# Changing a minibinder against a HIT family protein

The target is a HIT family protein from Bacilli.

Target sequence: MRRRERNEMKKCIFCNEIHAEHILMETFHFQVVLDIEPIQQGHLLIMTKNHLRHIAELSEEQLLELGQLEQRLIGIIEHNFDVLGVTIAQNNGNAMDPAAHFHVHVIPRYYRRWFLE

Starting binder: MTAMRRYNRLYRRLRARGFSPREALEAIYEESEELDRRGDYDAAFAVVVLYMAMVQASGYSPRDLEPDMRRVAREAFRRAQEEDR

Computed backbone of the complex, before any changes:
């Protein structure tokens, strides 16, 4: 790995600032954490362990693993939370925060009950 | 009953007994550790997600709870479990 790439990885928040107590689940290529600026309660991030910047950089093995992890997280959320469903979203390229690396948002979608919540 | 409903009820009950928000939240985290020890990993994961979401909603950081706070929360949880019996 070239010196410049190593220095750029040292500045990535996802490479350097994820603490072990915030990792909720880990697979071979991915880690799951809670989003620090959640859209909804229980908003999770699935992120690559490697510093990748675009879905096109994922191997077929990584793509399959990501899909399986999404299936499992959606199932857990739907079984344990009072949700309508789950939104999966990802930013690629320049839409992604330059201080981050590849990650997928997992967003619980709750029923709207204006008089009970 | 979903985990969300169960642990929201536990939180409210502990608060009604005079435990602080931090103490009530730590009791919920302790339940996740017990589920993990028993091998109920999906349930443990769901409870941890709920815990962290509740901590965010309360304005606390989950990162650096003091050891004494964790022990106090664990004891509060055990008392609440005993009363639910």
């Amino acid at each position: 790995m070239r010196r410049r790439e190593r220095n750029e990885m040292k500045k990535c928040i996802f490479c350097n600032e994820i603490h072990a107590e915030h990792i909720l689940m880990e697979t071979f290529h991915f880690q799951v954490v809670l989003d620090i600026e959640p859209i909804q309660q229980g908003h999770l991030l699935i992120m690559t362990k490697n510093h990748l910047r675009h879905i096109a950089e994922l191997s077929e093995e990584q793509l399959l693993e990501l899909g399986q992890l999404e299936q499992r997280l959606i199932g857990i959320i739907e079984h344990n939370f009072d949700v309508l469903g789950v939104t999966i979203a990802q930013n690629n390229g320049n839409a992604m925060d330059p201080a981050a690396h590849f990650h997928v948002h997992v967003i619980p979608r709750y029923y709207r009950r204006w008089f009970l919540e | 009953m979903t985990a969300m409903r169960r642990y929201n009820r536990l939180y409210r009950r502990l608060r009604a007994r005079g435990f602080s928000p931090r103490e009530a939240l730590e009791a919920i985290y302790e339940e996740s550790e017990e589920l993990d020890r028993r091998g109920d990993y999906d349930a443990a994961f769901a409870v941890v997600v709920l815990y962290m979401a509740m901590v965010q909603a309360s304005g606390y950081s989950p990162r650096d709870l003091e050891p004494d706070m964790r022990r106090v929360a664990r004891e509060a949880f055990r008392r609440a479990q005993e009363e639910d019996r």

All structures and binding effects here are computed, not measured.

## R63K

Binder Arg63, in a loop, rests against target His19. How does R63K change affinity?

Prediction: Probably very little, so the starting design remains the running best. The pose shifts and lysine only grazes target Glu21, suggesting that the His19 contact matters little.

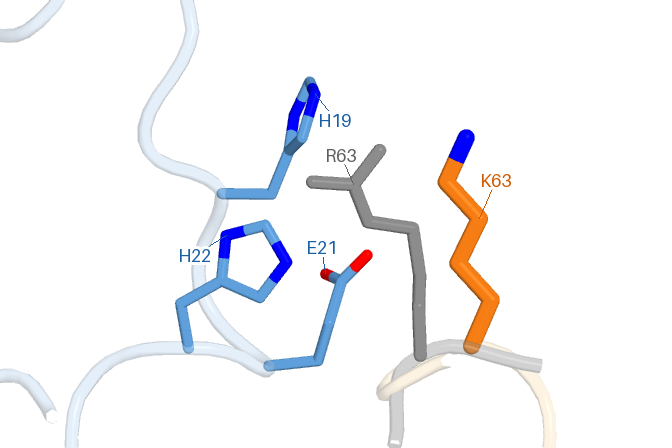
R63K near target His19, Glu21 and His22, with the old side chain gray, the new one orange and target residues blue. These views use one predicted model apiece and draw its polar contacts as dashes; the text counts only contacts that most of the models share.

## A53S

Binder Ala53, in helix 3, touches target Gln41. Is the A53S mutant a stronger binder than the running best?

Prediction: Yes, stronger, and it becomes the running best. Serine hydrogen-bonds to Gln41, so a small polar group may suit this loop, although the pose also shifts.

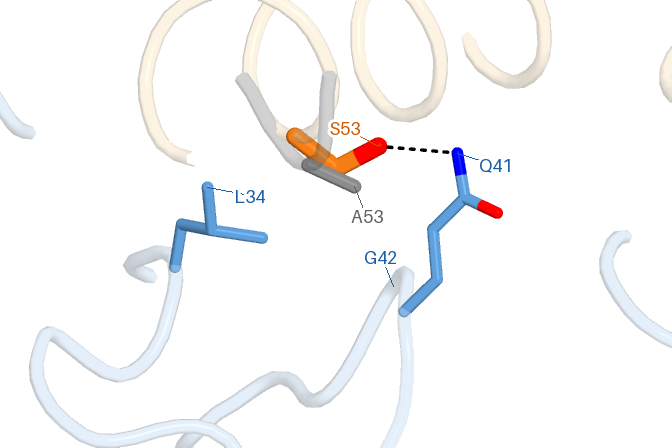
A53S with target Leu34, Gln41 and Gly42.

## M4I

Binder Met4, in helix 1, contacts target Gln41, Phe81 and Tyr110 and shares a backbone hydrogen bond with Asn80. Does the M4I mutant bind more tightly?

Prediction: No, less tightly. Isoleucine keeps the packing but loses the backbone bond, perhaps because branching near the main chain hinders the approach.

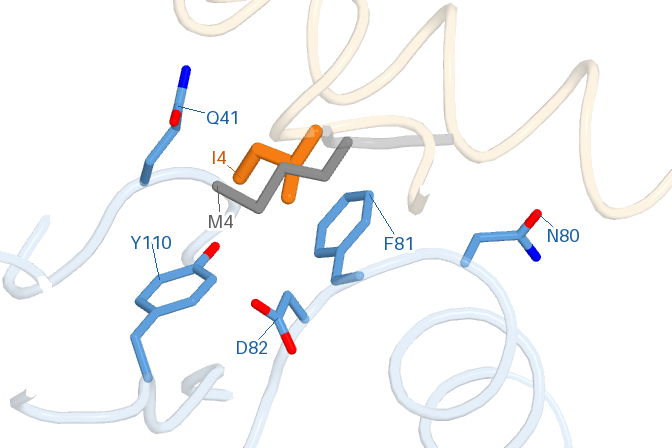
M4I with target Gln41, Asn80, Phe81, Asp82 and Tyr110.

## M4Q

Is M4Q worth making at the same methionine, which lies against target Gln41, Phe81 and Tyr110?

Prediction: Probably, yes. A gain in binding is expected, and the change is kept. Glutamine retains the Asn80 bond and adds hydrogen bonds to target Gln41, Tyr110 and the Asp82 backbone. Its amide likely satisfies partners that methionine cannot, though binder Ser53 loses its bond to Gln41.

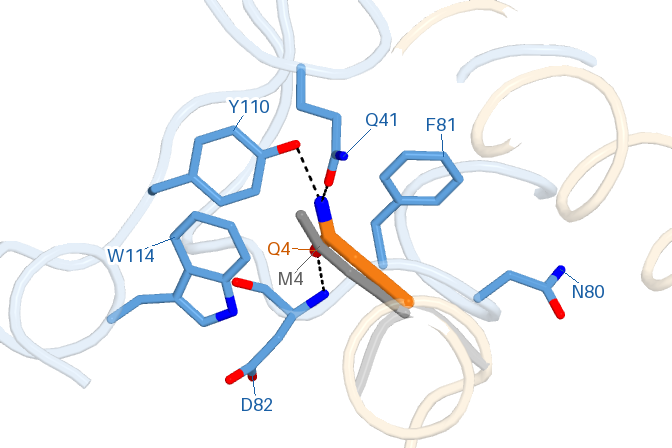
M4Q with target Gln41, Asn80, Phe81, Asp82, Tyr110 and Trp114.

## D42E+R74Q

Binder Asp42, in helix 3, forms a salt bridge with target Arg72 and touches Ile76. Binder Arg74, in helix 4, skims target Ala20, Ile23 and Leu24. Does D42E+R74Q increase binding, decrease it or leave it unchanged?

Prediction: Binding increases, and both changes carry forward. Glu42 trades the salt bridge for hydrogen bonds to target His79 and Asn80. Gln74 lies against target Met25 and bonds to the backbone of Leu24 and Glu26. Either or both could explain the gain.

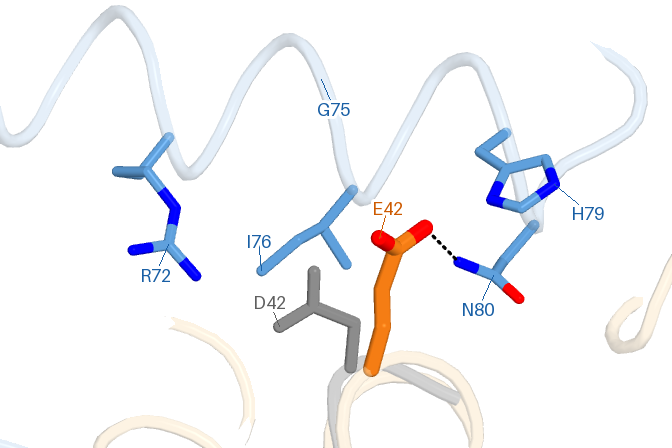
D42E with target Arg72, Gly75, Ile76, His79 and Asn80.

## L50V

Binder Leu50, in helix 3, now leans on target Gln41. What does L50V do to affinity?

Prediction: It probably lowers it. Valine touches target Phe81 instead, and binder Glu42 loses its bond to target Asn80. The shorter side chain may fill this space less well.

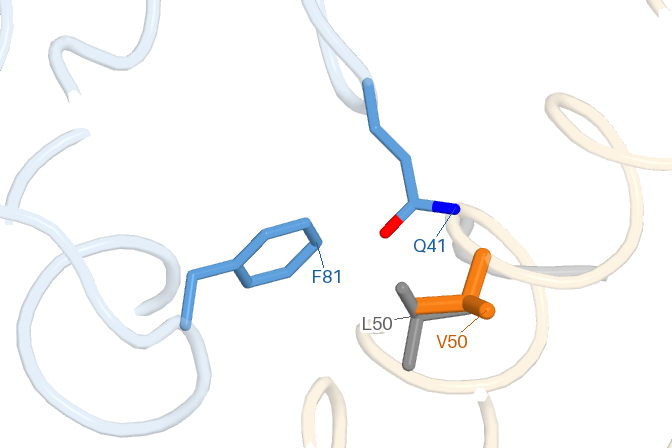
L50V with target Gln41 and Phe81.

## R70E

Binder Arg70, in helix 4, touches target Ala20 and Ile23 and hydrogen-bonds to the Ala20 backbone. Is the R70E mutant stronger than the running best?

Prediction: No, weaker. Only the Ile23 contact survives. Glutamate cannot donate that hydrogen bond, and nearby target Glu21 may repel it.

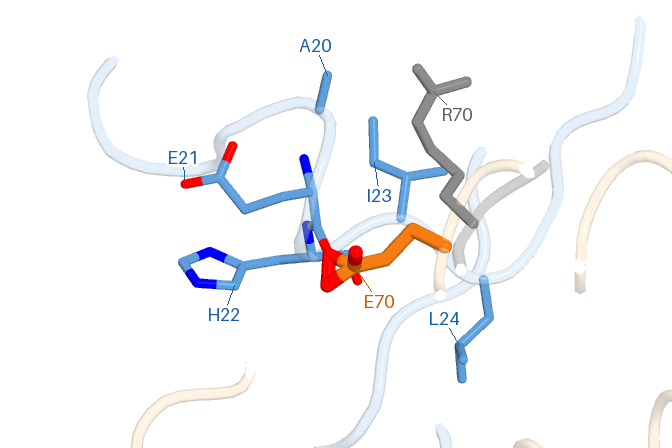
R70E with target Ala20, Glu21, His22, Ile23 and Leu24.

## S53P

Binder Ser53 now hydrogen-bonds to the backbone of target Gly42. Does the S53P mutant hold the target more tightly?

Prediction: No, far less tightly, and no reliable pose emerges. Proline removes the hydroxyl and probably distorts helix 3.

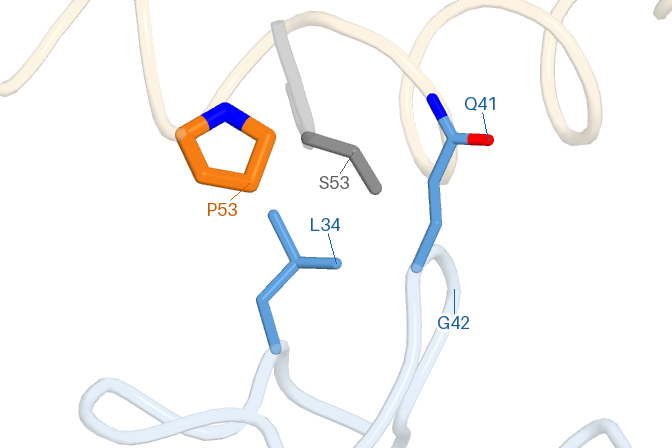
S53P with target Leu34, Gln41 and Gly42.

## N8L+F45Y

Binder Asn8, in helix 1, hydrogen-bonds to target Gln41, while binder Phe45, in helix 3, nestles against target Met25, Leu73 and Ile76. Is N8L+F45Y worth it?

Prediction: Probably not; binding is expected to fall. Leu8 cannot make the side-chain bond, and Tyr45 loses Leu73, perhaps because its hydroxyl suits this greasy patch poorly. The two effects cannot be separated.

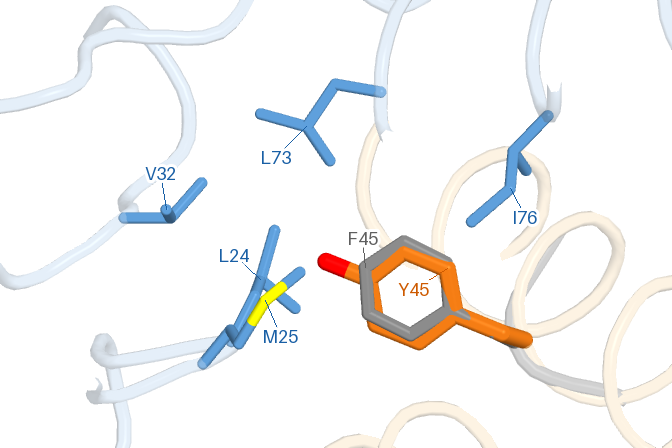
F45Y with target Leu24, Met25, Val32, Leu73 and Ile76.

## A3S

Binder Ala3, at the start of helix 1, shares a backbone hydrogen bond with target Asn80. Is binding increased, decreased or unchanged by A3S?

Prediction: About unchanged, so alanine stays. Serine adds another bond to Asn80, which may merely replace one to water.

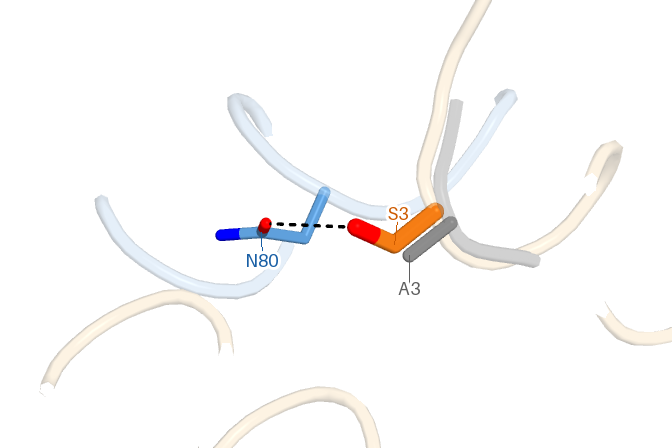
A3S with target Asn80.

## Q4W

Binder Gln4 touches target Phe81 and hydrogen-bonds to Gln41, Asn80, Asp82 and Tyr110. How does Q4W affect affinity?

Prediction: It probably lowers it. Tryptophan packs against Gln41, Phe81 and Tyr110, but of those bonds only the backbone one to Asn80 remains. Bulk seems a poor substitute for the amide.

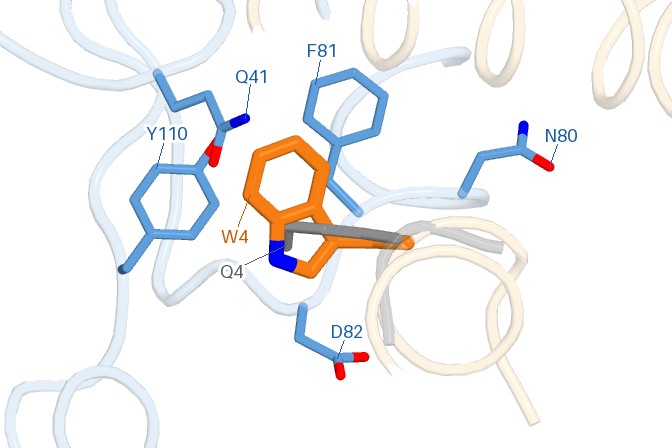
Q4W with target Gln41, Asn80, Phe81, Asp82 and Tyr110.

## Q4G

Does Q4G, at the same glutamine between target Gln41, Phe81 and Tyr110, give a stronger binder?

Prediction: No, a much weaker one. Glycine keeps only the backbone bond to target Asn80. Losing the packing as well as the amide likely explains the larger drop, and glycine may also loosen the helix.

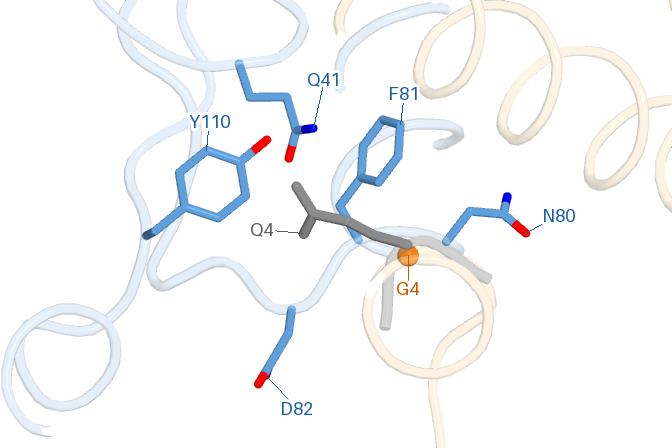
Q4G with target Gln41, Asn80, Phe81, Asp82 and Tyr110.

## V49R

Binder Val49, in helix 3, sits against target Phe81. Does the V49R mutant bind more tightly than the running best?

Prediction: No, far less tightly, with no dependable pose. A long, charged side chain probably cannot fit this largely hydrophobic site.

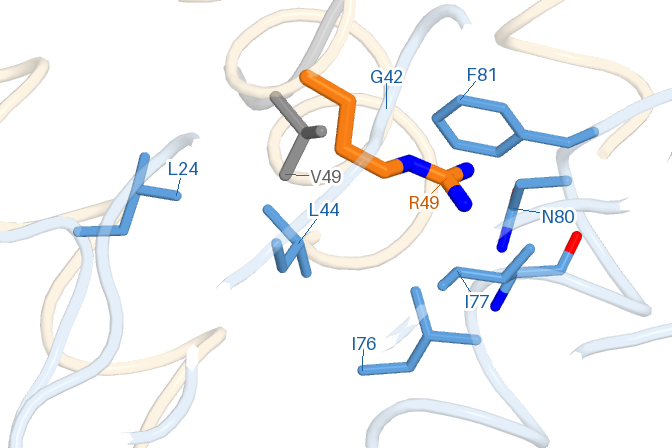
V49R laid onto the earlier design's pose, with target Leu24, Gly42, Leu44, Ile76, Ile77, Asn80 and Phe81.

## A46L

Binder Ala46, in helix 3, touches target Asn80. Is A46L worthwhile?

Prediction: Probably not; binding is expected to fall sharply, and the complex cannot be modelled with confidence. The helices likely sit too close here to admit leucine.

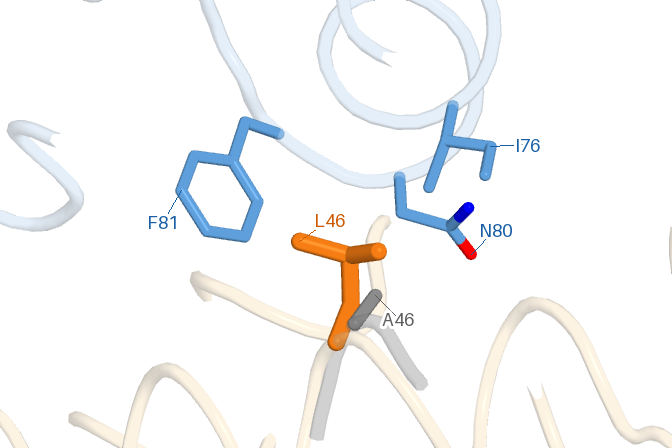
A46L with target Ile76, Asn80 and Phe81.

## L50N

Binder Leu50 rests on target Gln41. Does L50N raise binding, lower it or leave it alone?

Prediction: Binding drops steeply. Asparagine hardly reaches target Gln41 or Phe81, and binder Ala3 and Gln4 each lose a hydrogen bond to the target. Together with the valine result, this suggests that both length and hydrophobicity matter.

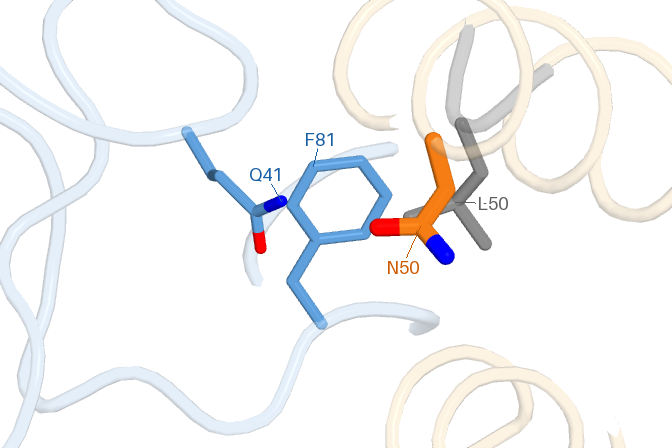
L50N with target Gln41 and Phe81.

## M52I

Binder Met52, in helix 3, lies against target His22 and Leu24. How does M52I change affinity?

Prediction: It probably lowers it. Isoleucine keeps Leu24 and gains target Leu34, but both it and binder Pro62 are out of contact with His22. Methionine's flexible reach may fit better.

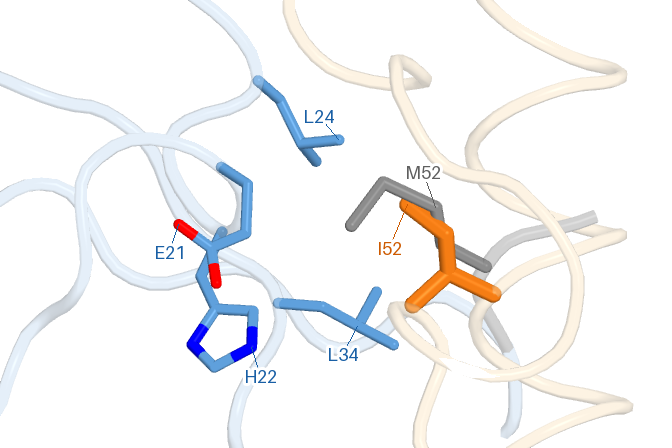
M52I with target Glu21, His22, Leu24 and Leu34.

## E42Y

Binder Glu42 touches target Ile76 and hydrogen-bonds to His79 and Asn80. Is the E42Y mutant a stronger binder?

Prediction: No, weaker. Tyrosine keeps Ile76 and bonds to target Arg72, which apparently does not make up for losing His79 and Asn80.

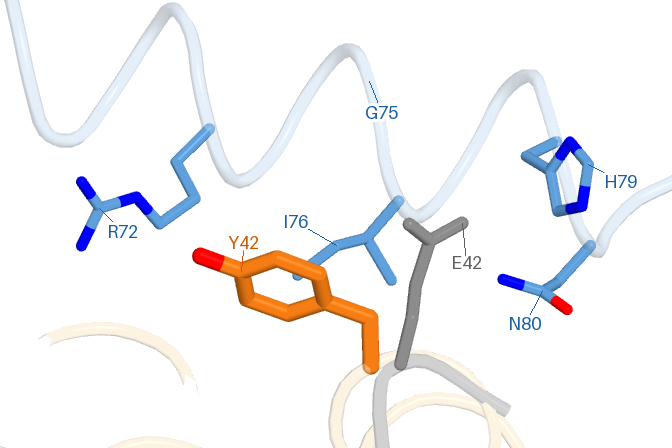
E42Y with target Arg72, Gly75, Ile76, His79 and Asn80.

## Q74L

Binder Gln74 contacts target Met25 and bonds to the backbone of Leu24 and Glu26. Does the Q74L mutant bind more tightly?

Prediction: No, less tightly. Leucine only brushes target Ile23, Leu24 and Met25, and binder Glu42 also loses its two bonds to the target. This strand edge probably wants a polar partner.

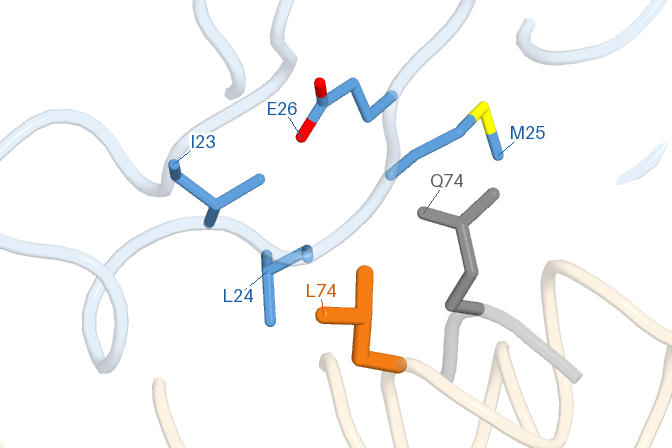
Q74L with target Ile23, Leu24, Met25 and Glu26.

## V48I

Binder Val48, in helix 3, makes only glancing contact with target Leu24. Is V48I worth making?

Prediction: Probably, yes. A large gain in binding is expected, and the change is kept. Isoleucine's own contact is just as faint, so it does not explain the gain. The extra carbon may reposition other binder residues: Phe45 now meets target Leu24, Met52 meets Leu34, and Gln81 hydrogen-bonds to Arg72.

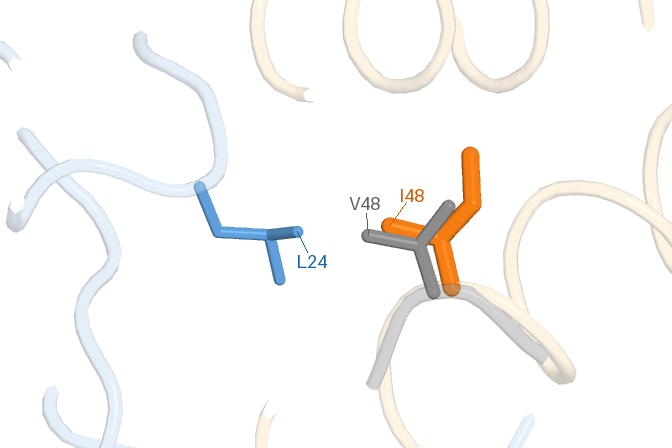
V48I with target Leu24.

## The final design

The best design overall carries M4Q+D42E+V48I+A53S+R74Q. It is predicted to bind far better than the start, with a confidently modelled interface.

Final binder: MTAQRRYNRLYRRLRARGFSPREALEAIYEESEELDRRGDYEAAFAVIVLYMSMVQASGYSPRDLEPDMRRVAQEAFRRAQEEDR

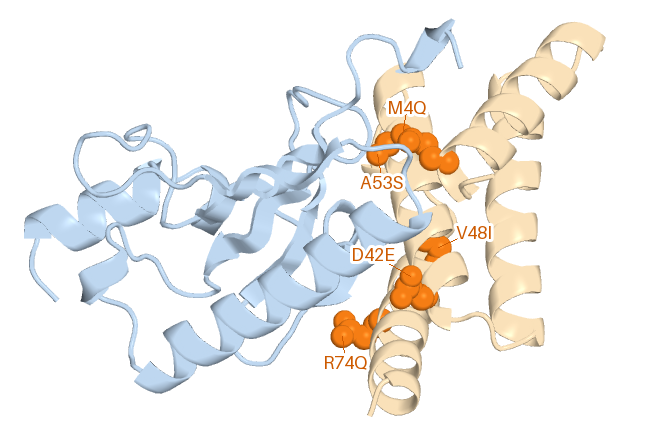
The whole final complex, with the target pale blue, the binder pale orange and side chains that differ from the start as orange spheres.

## What does this target want from a binder?

The predictions favor a close-fitting hydrophobic face on binder helix 3. Phe45 covers target Leu24, Met25, Leu73 and Ile76, while Val49 meets target Phe81 and Met52 spans target His22, Leu24 and Leu34. Binder position 46 appears to need a small side chain, 50 a nonpolar one of leucine's length, and 48 does much better with isoleucine than valine.

Around that face, they favor well-placed hydrogen bonds: binder Gln4 to target Gln41, Asp82 and Tyr110; Glu42 to target His79 and Asn80; and Ser53 and Gln74 to the target's backbone. Binder Arg70, which ends up in a salt bridge with target Glu26, is preferred over an acid. Positions 3 and 63 tolerate the conservative changes tried.

The changes most disfavored are glycine at binder position 4, bulk at 46, a long charged side chain at 49, a short polar one at 50 and proline at 53. Replacing the polar side chains at 4, 42 or 74 with aromatic or greasy ones is also predicted to weaken binding.